Target, PepSY domain-containing protein: MRLVWLVIAMWGMMGAASAQSATAALQNCLPPREMQEAVASKGVVAPAMAVMTARRQVPNADVVRANLCRSSDTLVYVIMALQKDGRIVQVMIDGSTGRVKSVH

Starting antibody Fv, with VH and VL each numbered sequentially: VH: QVQLVQSGAEVKKPGSSVKVSCKASGYTFTDFVINWVRQAPGQGLEYLGIISSRSGRTNYNEKFKGRVTITADKSTSTAYMELSSLRSEDTAVYYCAREGPIEVNEDSVLDVWGQGTMVTVSS VL: DVVMTQSPLSLPVTLGQPASISCRSSQSLLKSNGFTFLYWFQQRPGQSPRRLIYQISNRASGVPDRFSGSGSGTDFTLKISRVEAEDVGVYYCMQLDISNITFGQGTKLEIK

A model of the two together, with the target as the first chain:
């Protein structure tokens, strides 16, 4: 059921007013085929680019998880890295632009 | 075939330490993370921590911080979990489980498990 | 910490009938500052856990299509459309946060 947020927001103005909030969605990350399709269609930057961006953001980090996930109407790379002191840092990267959205 | 083979059962006294091994085969050890999980008899699963086999960096469940030490030996493709200051409530089956590789096209969190190592803590 | 609560804890089912297991988190898994993942594991008697479902609804490799996962926010469900004898065991939900993994207490499925 859910949702490319930006696309739905554009067409959501043509739909029911309250339904837009229901899309909260979605910590569902793409299975391998859908991720490969999104990369192949150039809907997102290459995964290698996202990992490199995360490494620049968190120097000396060891990337241990990387997923492409749906957040509302957008695709976001969710990258987990171990720092030297054992702390885990999460870097979120906008799939379409390749820009860092957050570092936690 | 991808396998994680753990060391044999152990009987320990309170106050001592135990070190469980987890030998990986069938894949490139340094491309993956090893998680450690335990299960007390008749109870659920409890997470202990992780190690990156590539860097040796670790992160521990806060509950066990100070008592658990996780290490890896790249030359033998083996991860180790050591739990110190053992108590009777540490009696459990201890599992290692794999995560990775670091590829953005798959989620493989805890996709392969070792056979488990029973650790019994009794006086 | 996020607490994962399963119900029922014991689930006797007649062979061939559907089964449904609920998992509820003490906090929403839809966090504004990051993603939290939800998983289901099966542990057959005398065996190690086996991953069934990753990221709420995706079946792991080799898992029969009679298993399905659904849910959002705080409420998640594992369903078995028609229970078979080999489905006997304990089922666990698990959440993965940035630095935390927590499991539900388990649901023991038995054939009656």
């Amino acid at each position: 059921m859910r949702l490319v947020w930006l696309v739905i927001a554009m067409w959501g103005m043509m739909g029911a007013a309250s339904a837009q909030s229901a899309t909260a969605a979605l910590q569902n990350c793409l299975p391998p085929r859908e991720m490969q399709e999104a990369v192949a269609s150039k809907g997102v930057v290459a995964p290698a680019m996202a990992v490199m961006t995360a490494r620049r953001q968190v120097p000396n980090a060891d990337v241990v998880r990387a997923n492409l996930c749906r957040s509302s109407d957008t695709l976001v790379y969710v990258i987990m890295a171990l720092q030297k002191d054992g702390r885990i840092v999460q870097v979120m990267i906008d799939g379409s632009t390749g820009r860092v959205k957050s570092v936690h | 075939q991808v396998q994680l083979v753990q060391s044999g059962a152990e009987v320990k006294k309170p106050g001592s330490s135990v070190k469980v091994s987890c030998k990986a085969s069938g894949y490139t050890f340094t491309d993956f993370v090893i998680n450690w999980v335990r299960q007390a008899p008749g109870q659920g699963l409890e997470y202990l921590g992780i190690i990156s086999s590539r860097s040796g960096r670790t992160n521990y469940n806060e509950k066990f911080k100070g008592r658990v030490t996780i290490t890896a030996d790249k030359s033998t493709s083996t991860a180790y979990m050591e739990l110190s200051s053992l108590r009777s409530e540490d009696t459990a089956v201890y599992y290692c489980a794999r995560e990775g590789p670091i590829e953005v096209n798959e989620d493989s969190v805890l996709d392969v498990w070792g056979q488990g190592t029973m650790v019994t803590v009794s006086s | 910490d996020v607490v994962m609560t399963q119900s029922p804890l014991s689930l006797p089912v007649t062979l061939g009938q559907p089964a449904s297991i609920s998992c509820r988190s003490s906090q929403s898994l839809l966090k504004s500052n990051g993603f939290t993942f939800l998983y289901w594991f099966q542990q057959r008697p005398g065996q190690s856990p086996r991953r069934l479902i990753y990221q709420i609804s995706n079946r792991a490799s080799g898992v029969p299509d009679r298993f399905s996962g659904s849910g959002s926010g705080t409420d998640f469900t594992l369903k078995i459309s028609r229970v078979e004898a080999e489905d006997v065991g304990v089922y666990y939900c698990m959440q993965l946060d940035i630095s935390n993994i927590t499991f539900g207490q388990g649901t023991k499925l038995e054939i009656k």

The structures here are computed, and every binding outcome is a prediction drawn from a modeled interface, not a measurement.

The first mutant is VH E103D, in CDR-H3, where the glutamate only grazes target Ala66. Predicted affinity falls sharply, and the starting design remains the running best. The mutant has no reliable pose. Aspartate keeps the charge but is one methylene shorter, so reach or loop shape may matter, although the starting contacts do not explain so large a loss.

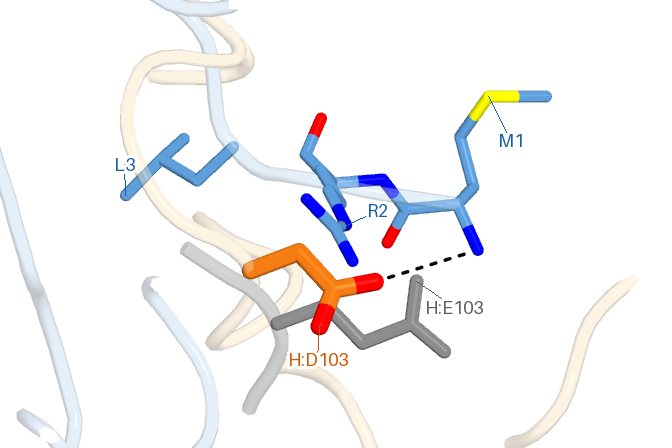
VH E103D, with the old side chain gray, the new one orange, and target Met1, Arg2 and Leu3 blue. In every panel, a dashed line is a polar contact in that particular model; the text follows the consensus of the predictions, so the two can differ.

VH G100Q + VL N33D changes a CDR-H3 glycine with no steady contact and a CDR-L1 asparagine that rests against target His104 and hydrogen-bonds to it through its own backbone. The pair ranks lower, and its placement is uncertain. Losing glycine's flexibility or adding a charge beside His104 could each be responsible.

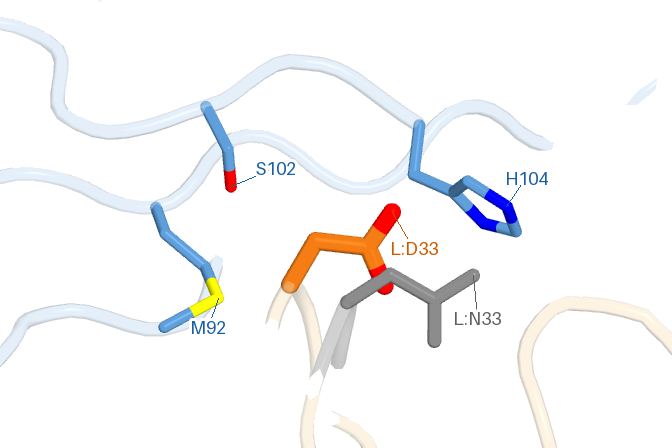
VL N33D with target Met92, Ser102 and His104.

VH R57M replaces a CDR-H2 arginine that hydrogen-bonds to the backbone of target Asn60 and Leu82 and lies along Asp62, Leu82, Gln83 and Lys84. This mutant is predicted to bind far worse, and no dependable pose emerges. Methionine has length but cannot donate those hydrogen bonds, and it offers no positive charge near Asp62, which probably accounts for the loss.

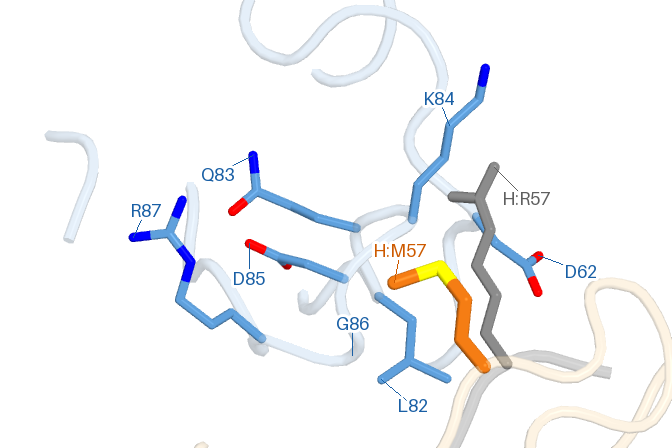
VH R57M, laid onto the earlier design's pose, with target Asp62 and Leu82 through Arg87.

In VH S52K + VL L30F, the original serine hydrogen-bonds to target Asp62 and the leucine touches target Gln27. The ranking is about level. VL Phe30 keeps the Gln27 contact, while VH Lys52 meets Asp62 without the hydrogen bond. The salt bridge to Asp62 passes from VH Arg54 to VH Arg57, and Arg54 no longer sits near the like-charged target Arg55, so gains and losses may cancel.

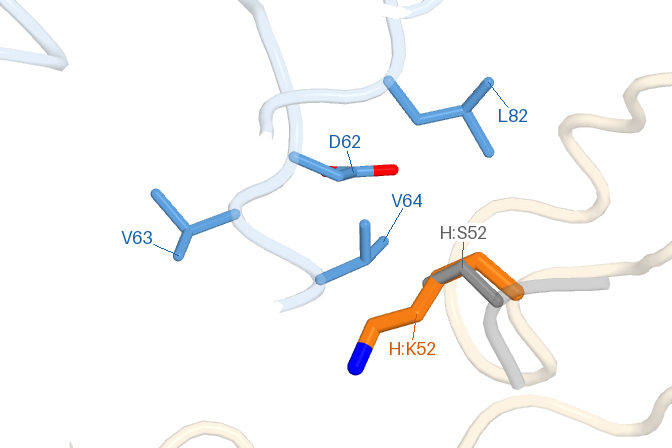
VH S52K with target Asp62, Val63, Val64 and Leu82.

VH R57Q + VL I98L alters the arginine that bonds to the target backbone, along with a CDR-L3 isoleucine lying against target Met80, Ile88 and Gln90. The combination is computed to be strongly unfavorable and cannot be placed with confidence. Given the methionine result, losing the arginine is a likely cause, but the leucine may contribute.

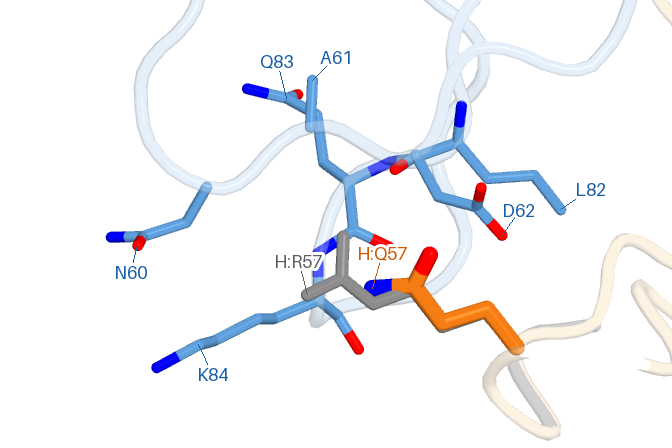
VH R57Q, laid onto the earlier design's pose, with target Asn60 through Asp62 and Leu82 through Lys84.

VH V109A + VL G34V changes two lightly engaged residues: the CDR-H3 valine brushes target Arg65, and the CDR-L1 glycine brushes target Gln90 and Met92. Predicted affinity rises sharply, making this the running best, and both mutations are carried forward. VL Val34 now presses against target His104, while VH Ala109 still hardly meets Arg65. VH Asp107 gains a salt bridge to Arg65, the VL Asn33 backbone bonds to target Ser102, and VL Phe35 trades target Arg70, Ser71 and Met92 for Cys29. Added nonpolar surface and resettled loops plausibly help, though neither mutation is tested alone.

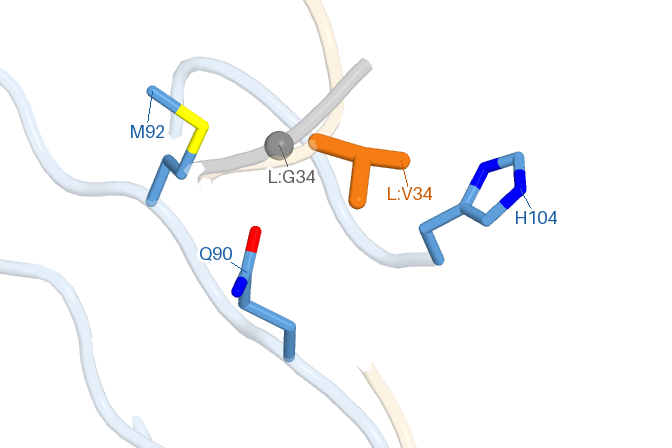
VL G34V with target Gln90, Met92 and His104.

VH V33Y + VL S99L enlarges a CDR-H1 valine that sits against target Val64 and a CDR-L3 serine with no lasting contact. The mutant ranks far lower and lacks a trustworthy pose. Tyrosine may be too bulky for the space beside Val64, or the leucine may disturb its own loop.

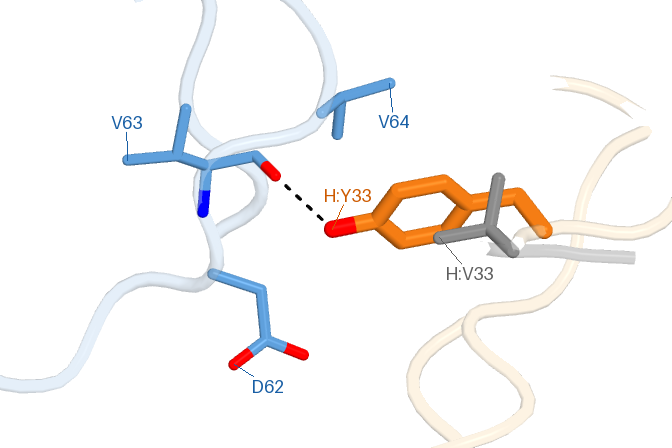
VH V33Y with target Asp62, Val63 and Val64.

VH V104M lengthens a CDR-H3 residue that, in the running best, only skims target Met35 and Ala66. Predicted affinity is essentially unchanged. The methionine reaches target Met35, Pro47, Ala66, Asn67, Tyr77 and Ile79, a largely nonpolar patch suited to its chemistry. The contacts do not explain why this brings no gain.

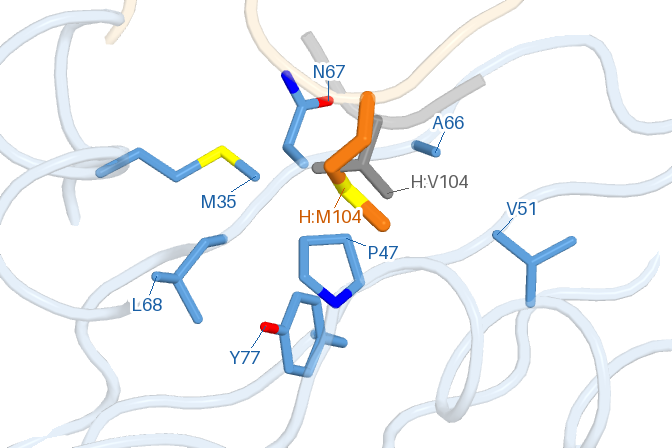
VH V104M with target Met35, Pro47, Ala66, Asn67 and Tyr77.

VH E99D shortens the CDR-H3 glutamate that forms a salt bridge with target Arg65. The change is computed to be neutral. Aspartate keeps the bridge, which may be enough here, although VH Asp107 loses its own bridge to Arg65 and VH Ile102 leaves target Val63.

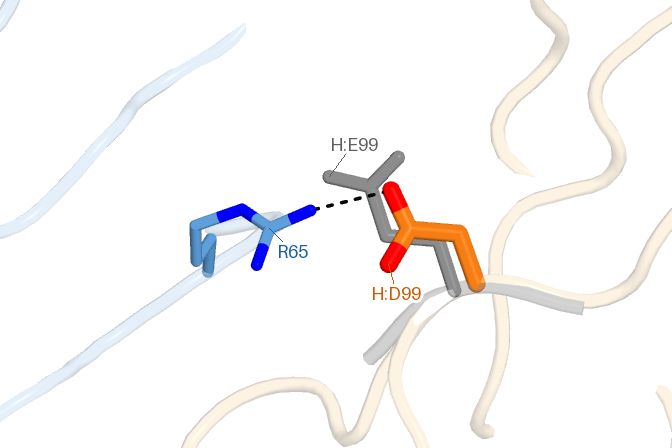
VH E99D with target Arg65.

VH I102Q puts a polar side chain where isoleucine lies against target Val63 and Val64. It is expected neither to help nor to hurt. Glutamine retains that packing and adds hydrogen bonds to target Asp62 and the Val63 backbone. The new bonds may only repay the cost of stripping water from the amide.

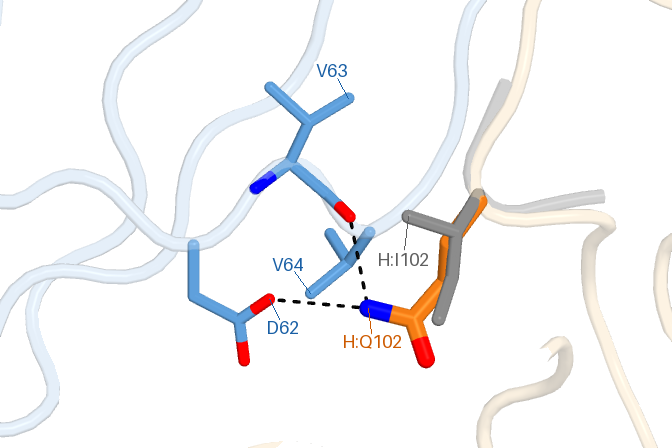
VH I102Q with target Asp62, Val63 and Val64.

VH P101I + VH I102K replaces the same isoleucine and the preceding proline, which makes no consistent contact. The pair ranks alongside the running best. VH Lys102 has no steady partner, but VH Ile101 takes up target Val64 and VH Val104 meets target Asn67. One nonpolar side chain seems to stand in for its neighbor.

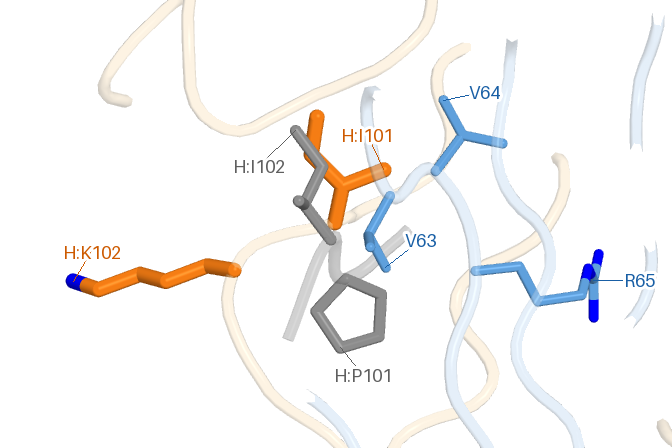
VH P101I + VH I102K with target Val63, Val64 and Arg65.

In VH N59Q + VL F37L, the CDR-H2 asparagine hydrogen-bonds to the backbone of target Gly86 and touches Ile88, while the CDR-L1 phenylalanine covers target Cys29, Arg65, Asn67 and Val78. The mutant is predicted to bind much worse. Glutamine keeps Ile88 but loses the hydrogen bond, and leucine scarcely reaches Cys29, Arg65 and Asn67. Target Arg65 also loses its links to VH Asp107 and VL Tyr39. Both mutations look conservative, yet either could spoil a close geometric fit.

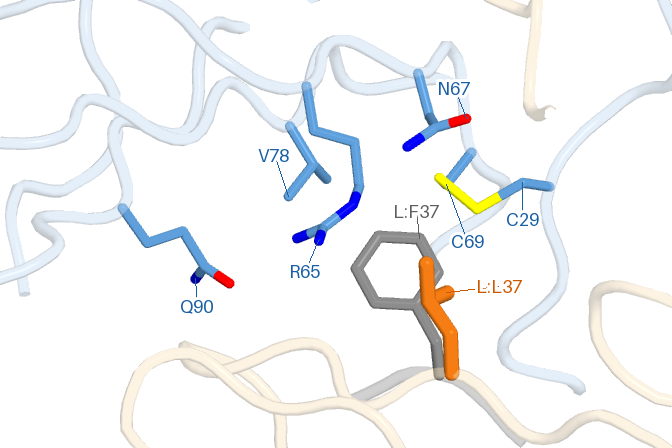
VL F37L with target Cys29, Arg65, Asn67 and Val78.

VL F37Y adds a hydroxyl to that same ring over target Cys29, Arg65, Asn67 and Val78. Predicted affinity holds steady. Tyrosine stays against Arg65 and Asn67 and hydrogen-bonds to the latter, but gives up Cys29 and Val78, and VL Asn58 loses its bond to Cys29. This looks like an even trade between two aromatic residues.

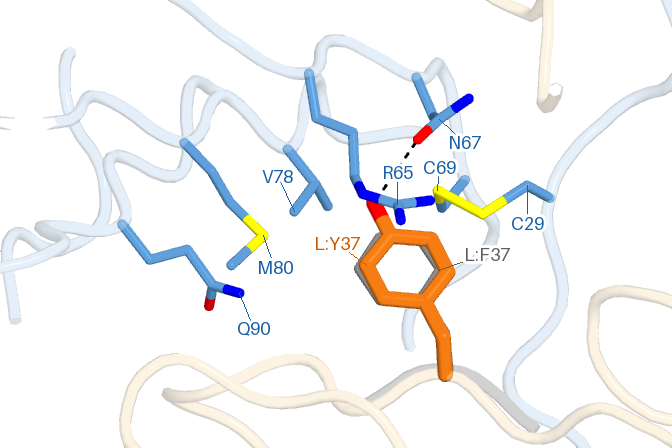
VL F37Y with target Cys29, Arg65, Asn67 and Val78.

VH V104E + VL N58Y changes the valine skimming target Met35 and Ala66 and a CDR-L2 asparagine that hydrogen-bonds to the target Cys29 backbone. The ranking hardly moves. Tyrosine keeps that bond, adds others to target Asn28 and Arg70, and lies against Asn28 and Pro31. The glutamate only grazes target Ala66 and Asn67. The added contacts may be worth little, or the glutamate may offset them.

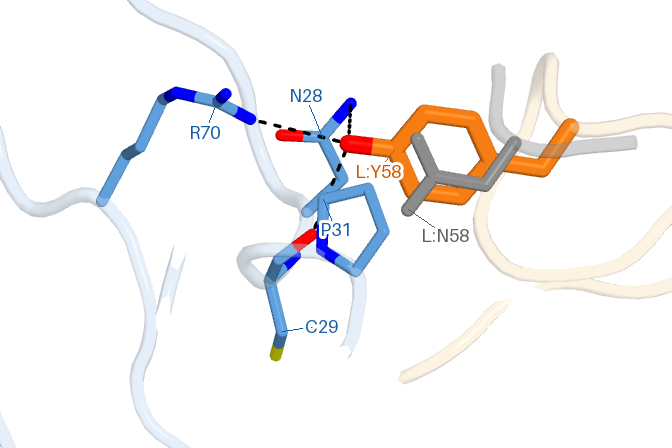
VL N58Y, from the mutant with VH V104E, beside target Asn28, Cys29, Pro31 and Arg70.

VH E99D + VL N58Y combines mutations at the salt bridge to target Arg65 and the hydrogen bond to target Cys29. It is predicted to bind about as well as the running best. This time the aspartate only just reaches Arg65, and the tyrosine touches target Asn28 and Pro31 without hydrogen bonds. Since those bonds vary between mutants, they are probably not firm anchors.

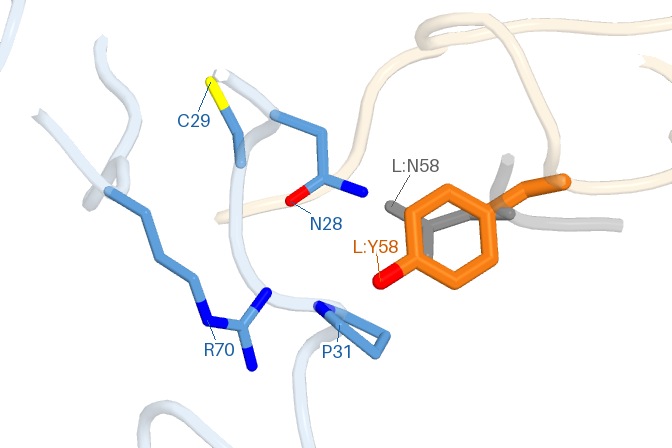
VL N58Y, from the mutant with VH E99D, beside target Asn28, Cys29, Pro31 and Arg70.

VH S52T + VH T58V changes the serine bonded to target Asp62 and a threonine in faint contact with target Leu82 and Gly86. The pair is expected to hurt. Both new residues keep those contacts, but VH Ser55 no longer rests against Asp62. A small distortion of CDR-H2 is possible, though the contacts give no clear explanation.

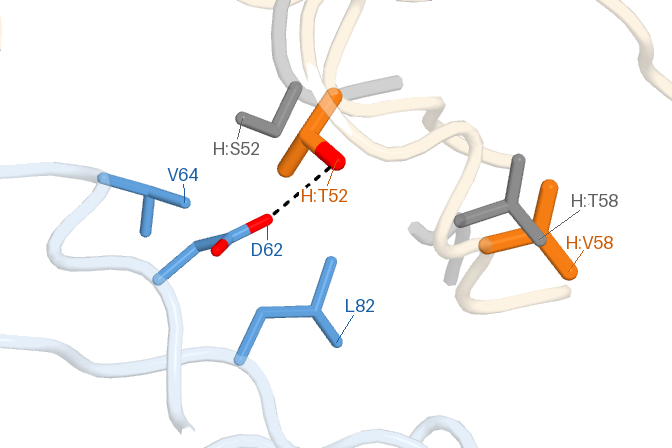
VH S52T + VH T58V with target Asp62, Val64 and Leu82.

VH N105V replaces a CDR-H3 asparagine that lightly touches target Met35, Ala66 and Asn67. The mutant ranks higher and becomes the running best. Valine settles against target Met35, Pro47, Ala66, Asn67 and Tyr77, where a nonpolar side chain likely fits better than an amide. Elsewhere, VH Arg57 gains a salt bridge to target Asp62, and VH Glu103 meets target Arg55 while nearing the like-charged Asp62. VH V104M reaches the same nonpolar patch without benefit, so the gain may depend on which loop position fills it.

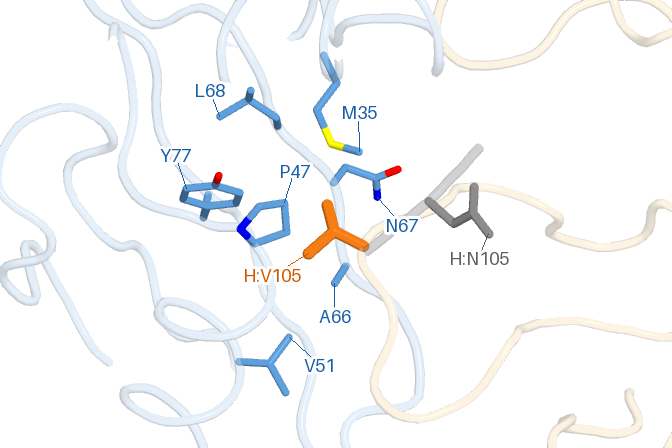
VH N105V with target Met35, Pro47, Ala66, Asn67 and Tyr77.

The best design overall carries VH N105V + VH V109A + VL G34V, has a confidently modeled interface, and is predicted to bind far better than the start: VH: QVQLVQSGAEVKKPGSSVKVSCKASGYTFTDFVINWVRQAPGQGLEYLGIISSRSGRTNYNEKFKGRVTITADKSTSTAYMELSSLRSEDTAVYYCAREGPIEVVEDSALDVWGQGTMVTVSS VL: DVVMTQSPLSLPVTLGQPASISCRSSQSLLKSNVFTFLYWFQQRPGQSPRRLIYQISNRASGVPDRFSGSGSGTDFTLKISRVEAEDVGVYYCMQLDISNITFGQGTKLEIK

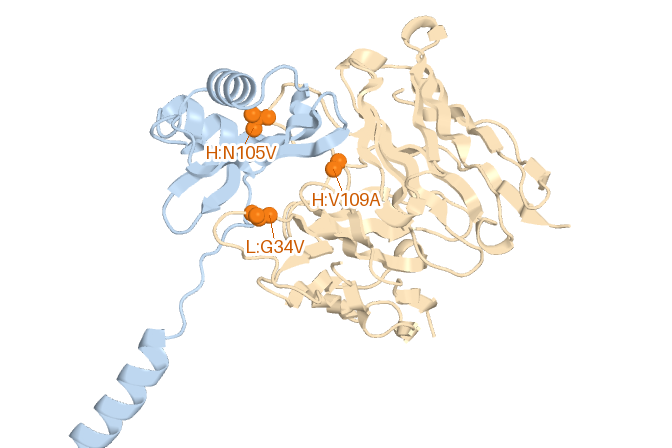
The final complex, with the target pale blue, the binder pale orange, and side chains that differ from the start as orange spheres.

The predictions favor a binder that combines precise polar contacts with compact nonpolar packing. Single mutations give the clearest support to arginine at VH 57, near target Asp62 and Asn60; valine at VH 105, on the patch around target Met35, Pro47 and Tyr77; and glutamate at VH 103, which in the final model forms a salt bridge with target Arg55 and bonds to the Val63 backbone. Valine at VL 34, against target His104, is favored together with alanine at VH 109.

Paired mutations suggest, less firmly, keeping a small nonpolar residue at VH 33 against target Val64, serine at VH 52 for target Asp62, asparagine at VH 59 for target Gly86, and an aromatic ring at VL 37. Either acidic residue is tolerated at VH 99, facing target Arg65. The substitutions tried at VH 101, 102 and 104 and VL 30 and 58 leave predicted affinity about level, even when they add contacts. The predictions argue most directly against shortening VH Glu103 or making VH Arg57 neutral, and suggest caution with extra bulk at VH 33 or loss of the ring at VL 37.